Editing an antibody against a DUF4019 protein

The target is a DUF4019 domain-containing protein from Massilia, possibly a single domain of it: MTMRFAIAVLAASMLVASPARAERASAIHKSQEAAVAWLDLVDSGQYAESWDHAATSFQYAISKPRWSEKVRALRAPLGPVRARRLKWAKYTETLPDLPSGQYVVLEYETRFDNRVSATEKVTPVQDNNGVWKVSSYAID

The starting antibody Fv has a heavy chain (HC) and a light chain (LC), each numbered sequentially: VH: EVQLVQSGAEVKKPGESLRISCKGSGYGFNYLQISWVRQMPGKGLEWMGRIIAYASEINYSPSFQGHVTLSADKSISTAYLQWSSLKASDTAIYYCARFLPFFGKPYDSWGQGTLVTVSS VL: DIQMTQSPSSLSASVGDRVTITCRASQSIENYLNWYQQKPGKAPKLLIYAASKLESGVPSRFSGRLSGTDFTLTISSLQPEDFATYYCQQAYSTTRTFGQGTKVEIK

Structure prediction before any mutation:
Amino acid sequence: MTMRFAIAVLAASMLVASPARAERASAIHKSQEAAVAWLDLVDSGQYAESWDHAATSFQYAISKPRWSEKVRALRAPLGPVRARRLKWAKYTETLPDLPSGQYVVLEYETRFDNRVSATEKVTPVQDNNGVWKVSSYAID
Amino acid sequence: EVQLVQSGAEVKKPGESLRISCKGSGYGFNYLQISWVRQMPGKGLEWMGRIIAYASEINYSPSFQGHVTLSADKSISTAYLQWSSLKASDTAIYYCARFLPFFGKPYDSWGQGTLVTVSS
Amino acid sequence: DIQMTQSPSSLSASVGDRVTITCRASQSIENYLNWYQQKPGKAPKLLIYAASKLESGVPSRFSGRLSGTDFTLTISSLQPEDFATYYCQQAYSTTRTFGQGTKVEIK
């Protein structure tokens, strides 16, 4: 492939690739980093700290003591995490239970000592400062 | 726990204005997401709209867009439903309800309802 | 708007009967479907969320299931306190919608 052909192909690809697609890819990457950091707190039993690092909407919905009690009840029977695999990620600007914003829904398949397969949903949101924080957690 | 207390029953005439209230108490009281639901006499539940007070975000059902106004005063943890001009067909019980964004549990808290009677 | 078609509109049953109420969504709503119970003169009460998850304090005789866009609420053994009107509600979109309701009456 000649240098002129390669440049033309790259330019055409860059012109077709929208800024929105690049922003969504960056959002997905950053949200995964935020989710992993937050899940590390939950996995190590630092439930109060996981509340401190959660999004404002998370903190408004549940008190720190009640979150700690609830997440302990969900996680303690499962035992330690042995493996966690991202199944899919979806960027969205609307969720029915949350205000409009920039969200990424992350679904993990997770193995625990006492449960061979569980589904975790972690939903980071971007705040006004551009920081990604977990706004929702569910485990089935 | 969040508790929702609504203003008392109202008897009004067509063309009059009205504002009814829904006051939240308990944890997170002034930042809750509040929906309003109408129930006409002998009829089912109708979603009217919602307000997310801390985000200043309001969404209306198409059926109520332009007929009612939702608002809130965060300083007193109170949401409002307002009509500028009531009709006889506005006779109903109006409920407020809280969203729960965690674990898929919306509307676990409801106000007691406000009966609005509009007649000439 | 997502239409929720609830049936039947009413039914008569005896204490101990198995009762099934259905809702159909006009499009996929995943599992974002809630069931409420309302007694005369009272606010609605959440029974089931996420199609199948029982709200705290709700008796285990209540259960929910989904298949595609079809949702069912089952009361395995009807009790005197279960005579009420039941509503499904989709929570998939910001504009929520309720089914028309099912009145469960004593035979």
């Amino acid at each position: 492939m000649t240098m002129r052909f390669a440049i033309a192909v790259l330019a055409a690809s860059m012109l077709v690739a929208s800024p929105a697609r690049a922003e969504r890819a960056s959002a997905i990457h950053k949200s995964q980093e935020a989710a992993v950091a937050w899940l590390d707190l939950v996995d190590s039993g630092q439930y109060a700290e996981s509340w401190d690092h959660a999004a404002t909407s998370f903190q408004y919905a549940i008190s720190k003591p009640r979150w700690s009690e609830k997440v302990r009840a969900l996680r303690a029977p499962l035992g330690p995490v042995r493996a966690r695999r991202l199944k899919w990620a979806k960027y969205t600007e609307t969720l029915p239970d949350l205000p409009s914003g920039q969200y990424v829904v992350l679904e993990y398949e997770t193995r625990f000592d006492n449960r061979v397969s569980a589904t975790e949903k972690v939903t980071p949101v971007q705040d006004n400062n551009g920081v990604w924080k977990v706004s929702s957690y569910a485990i089935d | 726990e969040v508790q929702l207390v609504q203003s008392g029953a109202e008897v009004k005439k067509p063309g009059e204005s009205l504002r009814i209230s829904c006051k939240g108490s308990g944890y997170g009281f002034n930042y809750l997401q509040i929906s309003w639901v109408r129930q006409m006499p002998g009829k089912g539940l109708e979603w009217m709209g919602r307000i997310i007070a801390y985000a200043s975000e309001i969404n209306y059902s198409p059926s109520f867009q332009g007929h009612v106004t939702l608002s809130a005063d965060k300083s007193i943890s109170t949401a409002y439903l307002q009509w500028s001009s009531l009709k006889a067909s506005d006779t109903a019980i109006y409920y407020c309800a809280r969203f729960l964004p965690f674990f898929g549990k919306p509307y676990d808290s409801w106000g007691q309802g406000t009966l609005v009677t509009v007649s000439s | 708007d997502i239409q929720m078609t609830q049936s039947p509109s009413s039914l008569s049953a005896s204490v101990g009967d198995r009762v099934t109420i259905t809702c159909r969504a006009s499009q996929s709503i995943e599992n974002y479907l809630n069931w409420y119970q309302q007694k005369p003169g009272k606010a609605p009460k959440l029974l089931i969320y996420a199609a199948s998850k029982l709200e705290s304090g709700v008796p285990s005789r209540f259960s929910g299931r989904l298949s595609g866009t079809d949702f069912t609420l089952t009361i395995s053994s009807l009790q005197p306190e279960d005579f009420a009107t039941y509503y499904c509600q989709q929570a998939y979109s910001t504009t929520r919608t309720f089914g028309q309701g099912t009145k469960v009456e004593i035979k």

Every structure and every change in binding described here comes from prediction, not from measurement.

The first design makes the edit HC Q33→Y in CDR-H1, where glutamine hydrogen-bonds to the backbone of target D97. The result is a large predicted gain, and this design becomes the baseline. Tyrosine bonds to the backbone of target S57 and packs against A61, and the pose shifts. HC R50 now forms a salt bridge with target D97, HC I52 moves from target P99 to D97, and HC R98 bonds to the backbone of target A61, while LC K53 loses its salt bridge to target D140. The larger aromatic side chain probably helps by reseating the antibody.

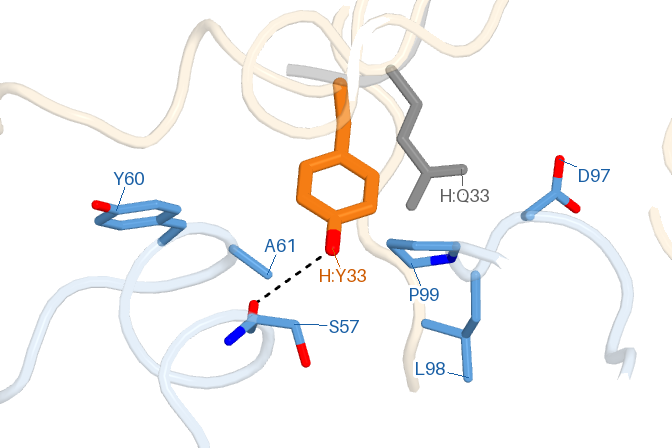
HC Q33→Y near target S57, A61 and D97, with the old side chain gray, the new one orange and target residues blue. Each close-up shows one of several predicted models, with close polar atoms joined by dashes; the text goes by what most predictions agree on, which may be fewer bonds.

LC T94→R alters a CDR-L3 threonine that only grazes target P96 and D97. It ranks far lower than the baseline. Arginine bonds to the backbone of target L95 and L98, but the pose shifts and HC R50 and HC I52 let go of target D97. The long side chain seems to win its bonds at its neighbors' expense.

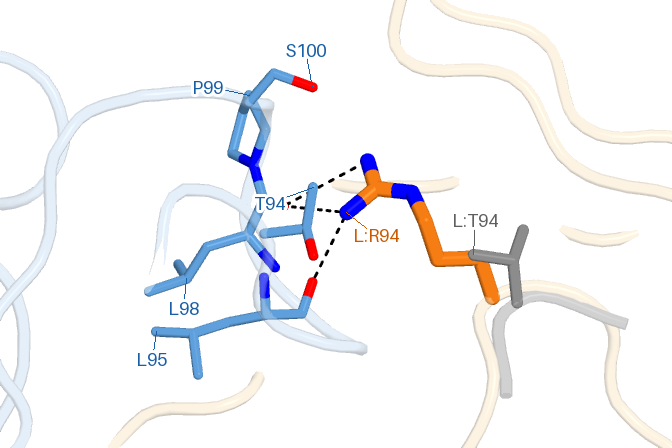
LC T94→R near target L95 and L98, with the old binder laid onto the new pose.

HC L32→N replaces a CDR-H1 leucine with no lasting target contact. A large predicted loss follows. Asparagine merely brushes target A61, while HC Y33 stops packing there and the HC R50 salt bridge to target D97 breaks. Leucine may support the loop's shape in a way that a polar residue cannot.

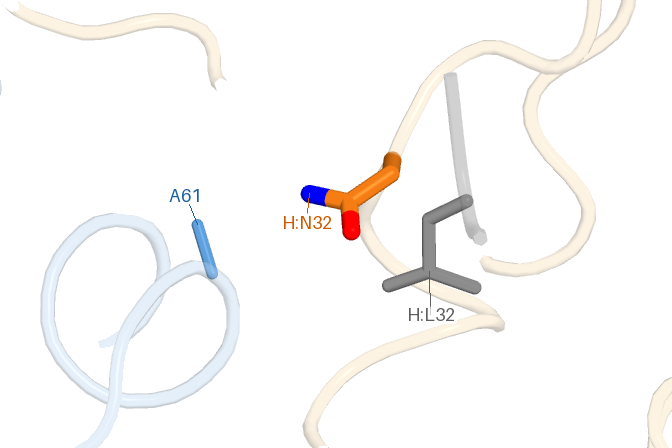
HC L32→N near target A61, with the old binder laid onto the new pose.

In CDR-H3, HC P101→V + HC K105→L changes a proline resting on target A61 and a lysine that packs against target D97 and pairs with its charge. The design underperforms badly in silico. Valine packs on target L98 instead, and leucine touches D97 without a salt bridge. Lost loop rigidity, lost charge pairing or both could be responsible.

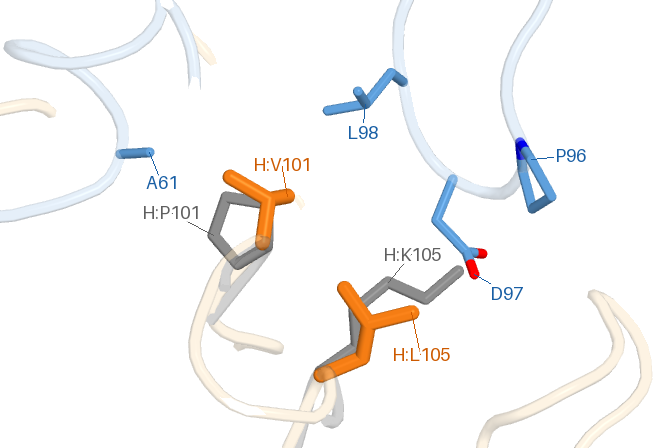
HC P101→V + HC K105→L near target A61, D97 and L98.

HC D108→S, at the base of CDR-H3, replaces an aspartate that forms a salt bridge with target R66. This design ranks much lower. Serine makes no stable contact, HC L100 leaves target I62, and HC R50 and HC I52 leave target D97. Such scattered changes suggest that the aspartate also helps position the loop.

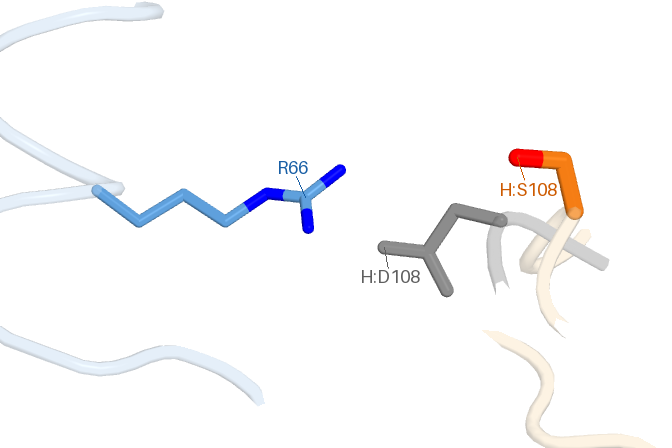
HC D108→S near target R66.

HC Y33→W + HC F103→L changes the tyrosine contacting target S57 and A61, and a CDR-H3 phenylalanine packed against target W67, K70 and L74. The pair outperforms the baseline in silico, and both edits are carried forward. Tryptophan lightly touches target S57, Y60 and D97, and leucine only skims the old phenylalanine site. HC P101 gains packing on target L98, while HC D108 loses its bridge to target R66, so that bridge appears dispensable here. These contacts do not readily explain the gain, and neither edit can be credited alone.

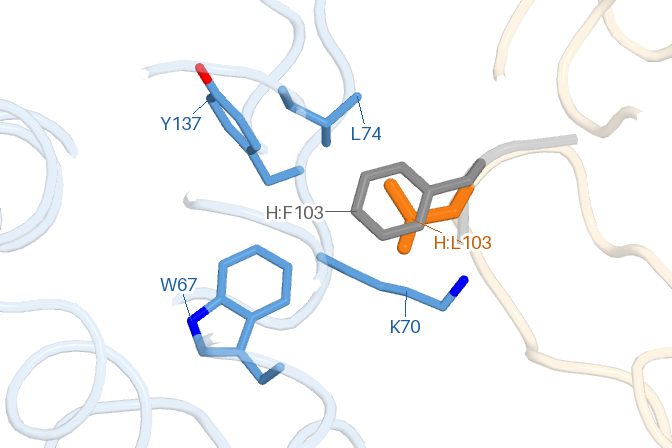
HC F103→L near target W67, K70, L74 and Y137.

HC Y31→G + LC T94→R replaces a CDR-H1 tyrosine packed on target Y60 and the threonine beside target P96 and D97. The predicted loss is large. Glycine hardly reaches target Y60, and arginine bonds to target S100 and the L98 backbone. The pose shifts, and HC Y27 loses contacts with target Q59 and S63. Arginine was unfavorable alone on the earlier baseline, so the missing ring need not be the whole cause.

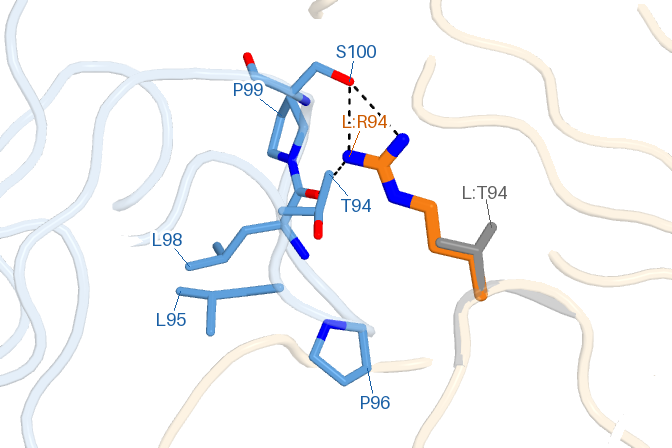
LC T94→R near target L98 and S100, with the old binder laid onto the new pose.

HC A55→N enlarges a CDR-H2 alanine that sits against target P99. It ranks well below the baseline. Asparagine finds no steady partner, and neighboring HC Y54 also comes off target P99. A proline ring offers no hydrogen-bond donor or acceptor, which may be why a small nonpolar residue suits this spot.

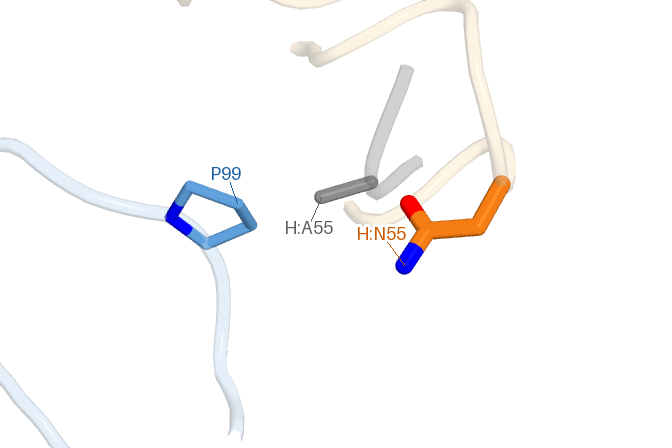
HC A55→N near target P99.

HC N30→A + HC F102→I changes a CDR-H1 asparagine with no steady contact and a CDR-H3 phenylalanine nestled among target F58, A61, I62 and S136. In silico, the design falls far short of the baseline. Alanine makes no steady contact either, and isoleucine keeps only target F58 and I62. Poorer filling of this site is a plausible cause, though the two edits are not separated here.

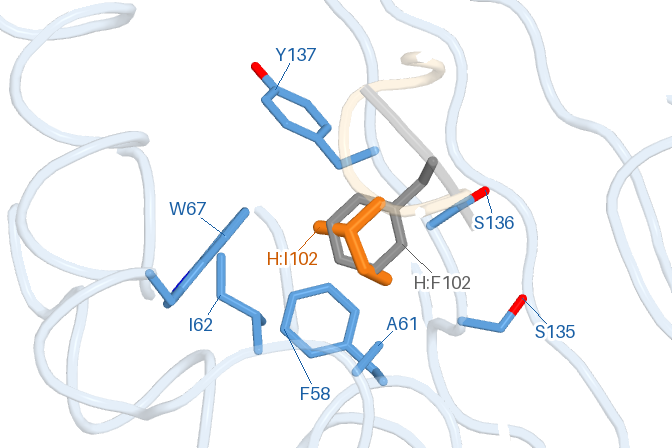
HC F102→I near target F58, A61, I62 and S136.

HC F102→I + LC Y92→L changes the same phenylalanine and a CDR-L3 tyrosine that grazes target P96. This brings a large predicted loss. Leucine still just brushes target P96. Isoleucine packs on target F58, I62 and W67 and makes a backbone hydrogen bond with Y137, but gives up A61 and S136. The HC R50 bridge to target D97 also breaks, suggesting a less favorable seating.

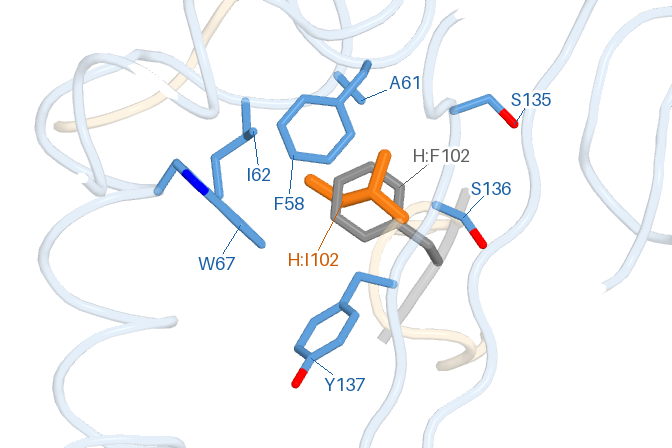
HC F102→I near target F58, I62, W67 and Y137.

HC F99→Y adds a hydroxyl to a CDR-H3 ring that packs against target D97. The design ranks far lower. Tyrosine keeps the packing and adds a hydrogen bond to target D97, so the contacts do not explain the result. Burying a polar group may cost more than the bond returns.

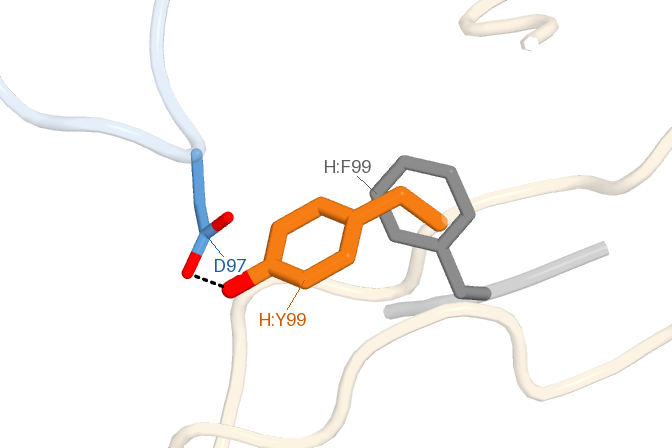
HC F99→Y near target D97.

HC F102→I + LC T94→R combines edits to the phenylalanine on target F58, A61, I62 and S136 and the threonine near target P96 and D97. It underperforms by a wide margin in silico. Isoleucine again reaches target W67 and Y137, and arginine bonds to target L98 and S100. The pose shifts, as in the earlier designs with this arginine, and HC I52 and HC K105 stop packing on target D97, which may outweigh the new bonds.

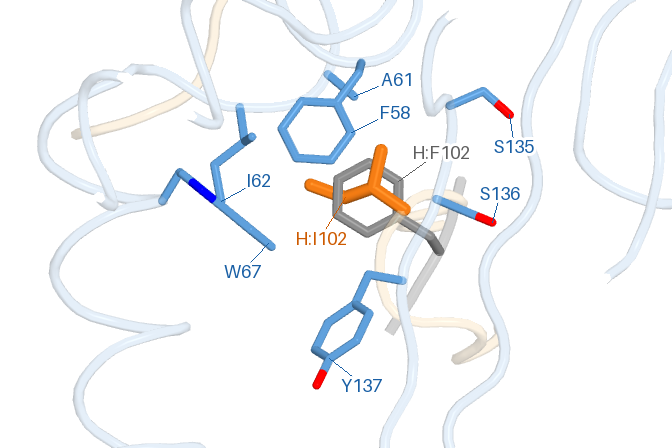
HC F102→I near target F58, I62, W67 and Y137.

HC Y31→G + LC Y92→L removes two tyrosines, one packed on target Y60 and one lightly touching target P96. The outcome is a large predicted loss. Glycine and leucine only graze those partners, and HC Y27 loses its bond to the backbone of target Q59, as in the earlier glycine design. A barer, more flexible CDR-H1 may be responsible, although the glycine is not tested alone.

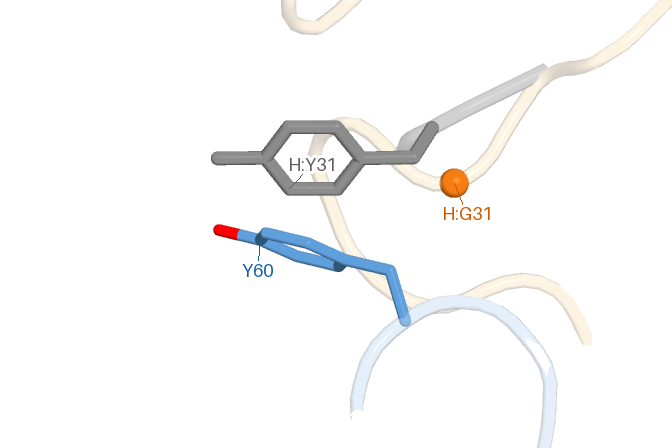
HC Y31→G near target Y60.

HC F102→I by itself tests the ring that contacts target F58, A61, I62 and S136. It ranks much lower than the baseline. Isoleucine trades target A61 and S136 for W67 and the Y137 backbone, while HC R50, HC I52 and HC K105 all lose contacts with target D97. This edit is thus enough for a large predicted loss, probably because a shorter, branched side chain cannot fill the site as a flat ring does.

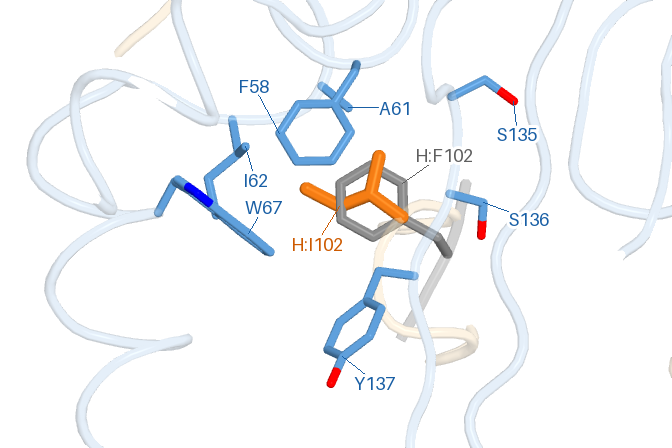
HC F102→I near target F58, A61, I62, W67, S136 and Y137.

HC F99→Y + HC F102→I changes both the ring on target D97 and the ring beside target F58 and I62. The pair shows a large predicted loss. Tyrosine now packs on target D97 without a hydrogen bond, and isoleucine again exchanges target A61 and S136 for W67 and Y137. Each edit is unfavorable alone, and neither appears to compensate for the other.

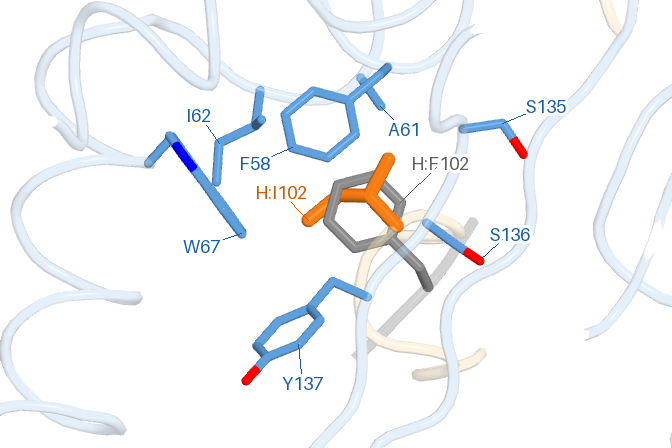
HC F102→I near target F58, I62, W67 and Y137.

HC F99→N + LC Y49→E replaces the ring on target D97 and a framework tyrosine that skims target K70 and L74. The design ranks far below the baseline. Asparagine scarcely touches target D97, and glutamate makes no lasting contact, even with target K70 nearby. The pose shifts, and HC R98 and HC P101 lose contacts with target A61 and L98, respectively. Replacing either ring with a smaller polar group could loosen the support for CDR-H3.

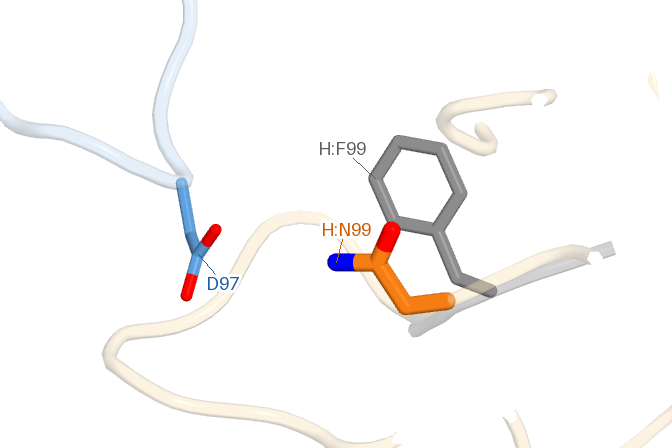
HC F99→N near target D97.

The best design overall carries HC Q33→W + HC F103→L relative to the start, which it far outperforms in silico, with a confidently modelled interface: VH: EVQLVQSGAEVKKPGESLRISCKGSGYGFNYLWISWVRQMPGKGLEWMGRIIAYASEINYSPSFQGHVTLSADKSISTAYLQWSSLKASDTAIYYCARFLPFLGKPYDSWGQGTLVTVSS VL: DIQMTQSPSSLSASVGDRVTITCRASQSIENYLNWYQQKPGKAPKLLIYAASKLESGVPSRFSGRLSGTDFTLTISSLQPEDFATYYCQQAYSTTRTFGQGTKVEIK

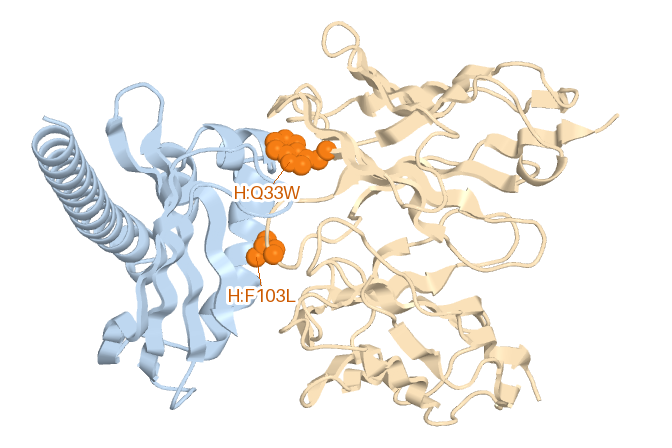
The whole final complex, with the target pale blue, the binder pale orange and side chains that differ from the start as orange spheres.

The predictions favor a binder that holds two regions of this target together. Around target F58 to S63, they favor phenylalanine at HC 102, with HC Y27, HC Y31 and HC P101 packed alongside and HC R98 bonded to the backbone. On the target loop from P96 to P99, they favor positive charges around D97, supplied by HC R50, HC K105 and LC R96, with nonpolar packing from HC I52 and HC F99. Target P99 is best met by small HC A55 beside the HC Y54 ring. A large aromatic residue is favored at HC 33, and leucine at HC 103 is accepted alongside tryptophan there. At the rim, the model pairs LC E55 with target R66 and K70, and LC E30 with target K121, though no edit tests these pairs.

The predictions disfavor isoleucine at HC 102, arginine at LC 94, a hydroxyl on HC F99, asparagine at HC 32 or HC 55, and serine at HC 108. An added hydrogen bond is no assurance of better predicted binding, particularly when it comes with a looser hold on target D97.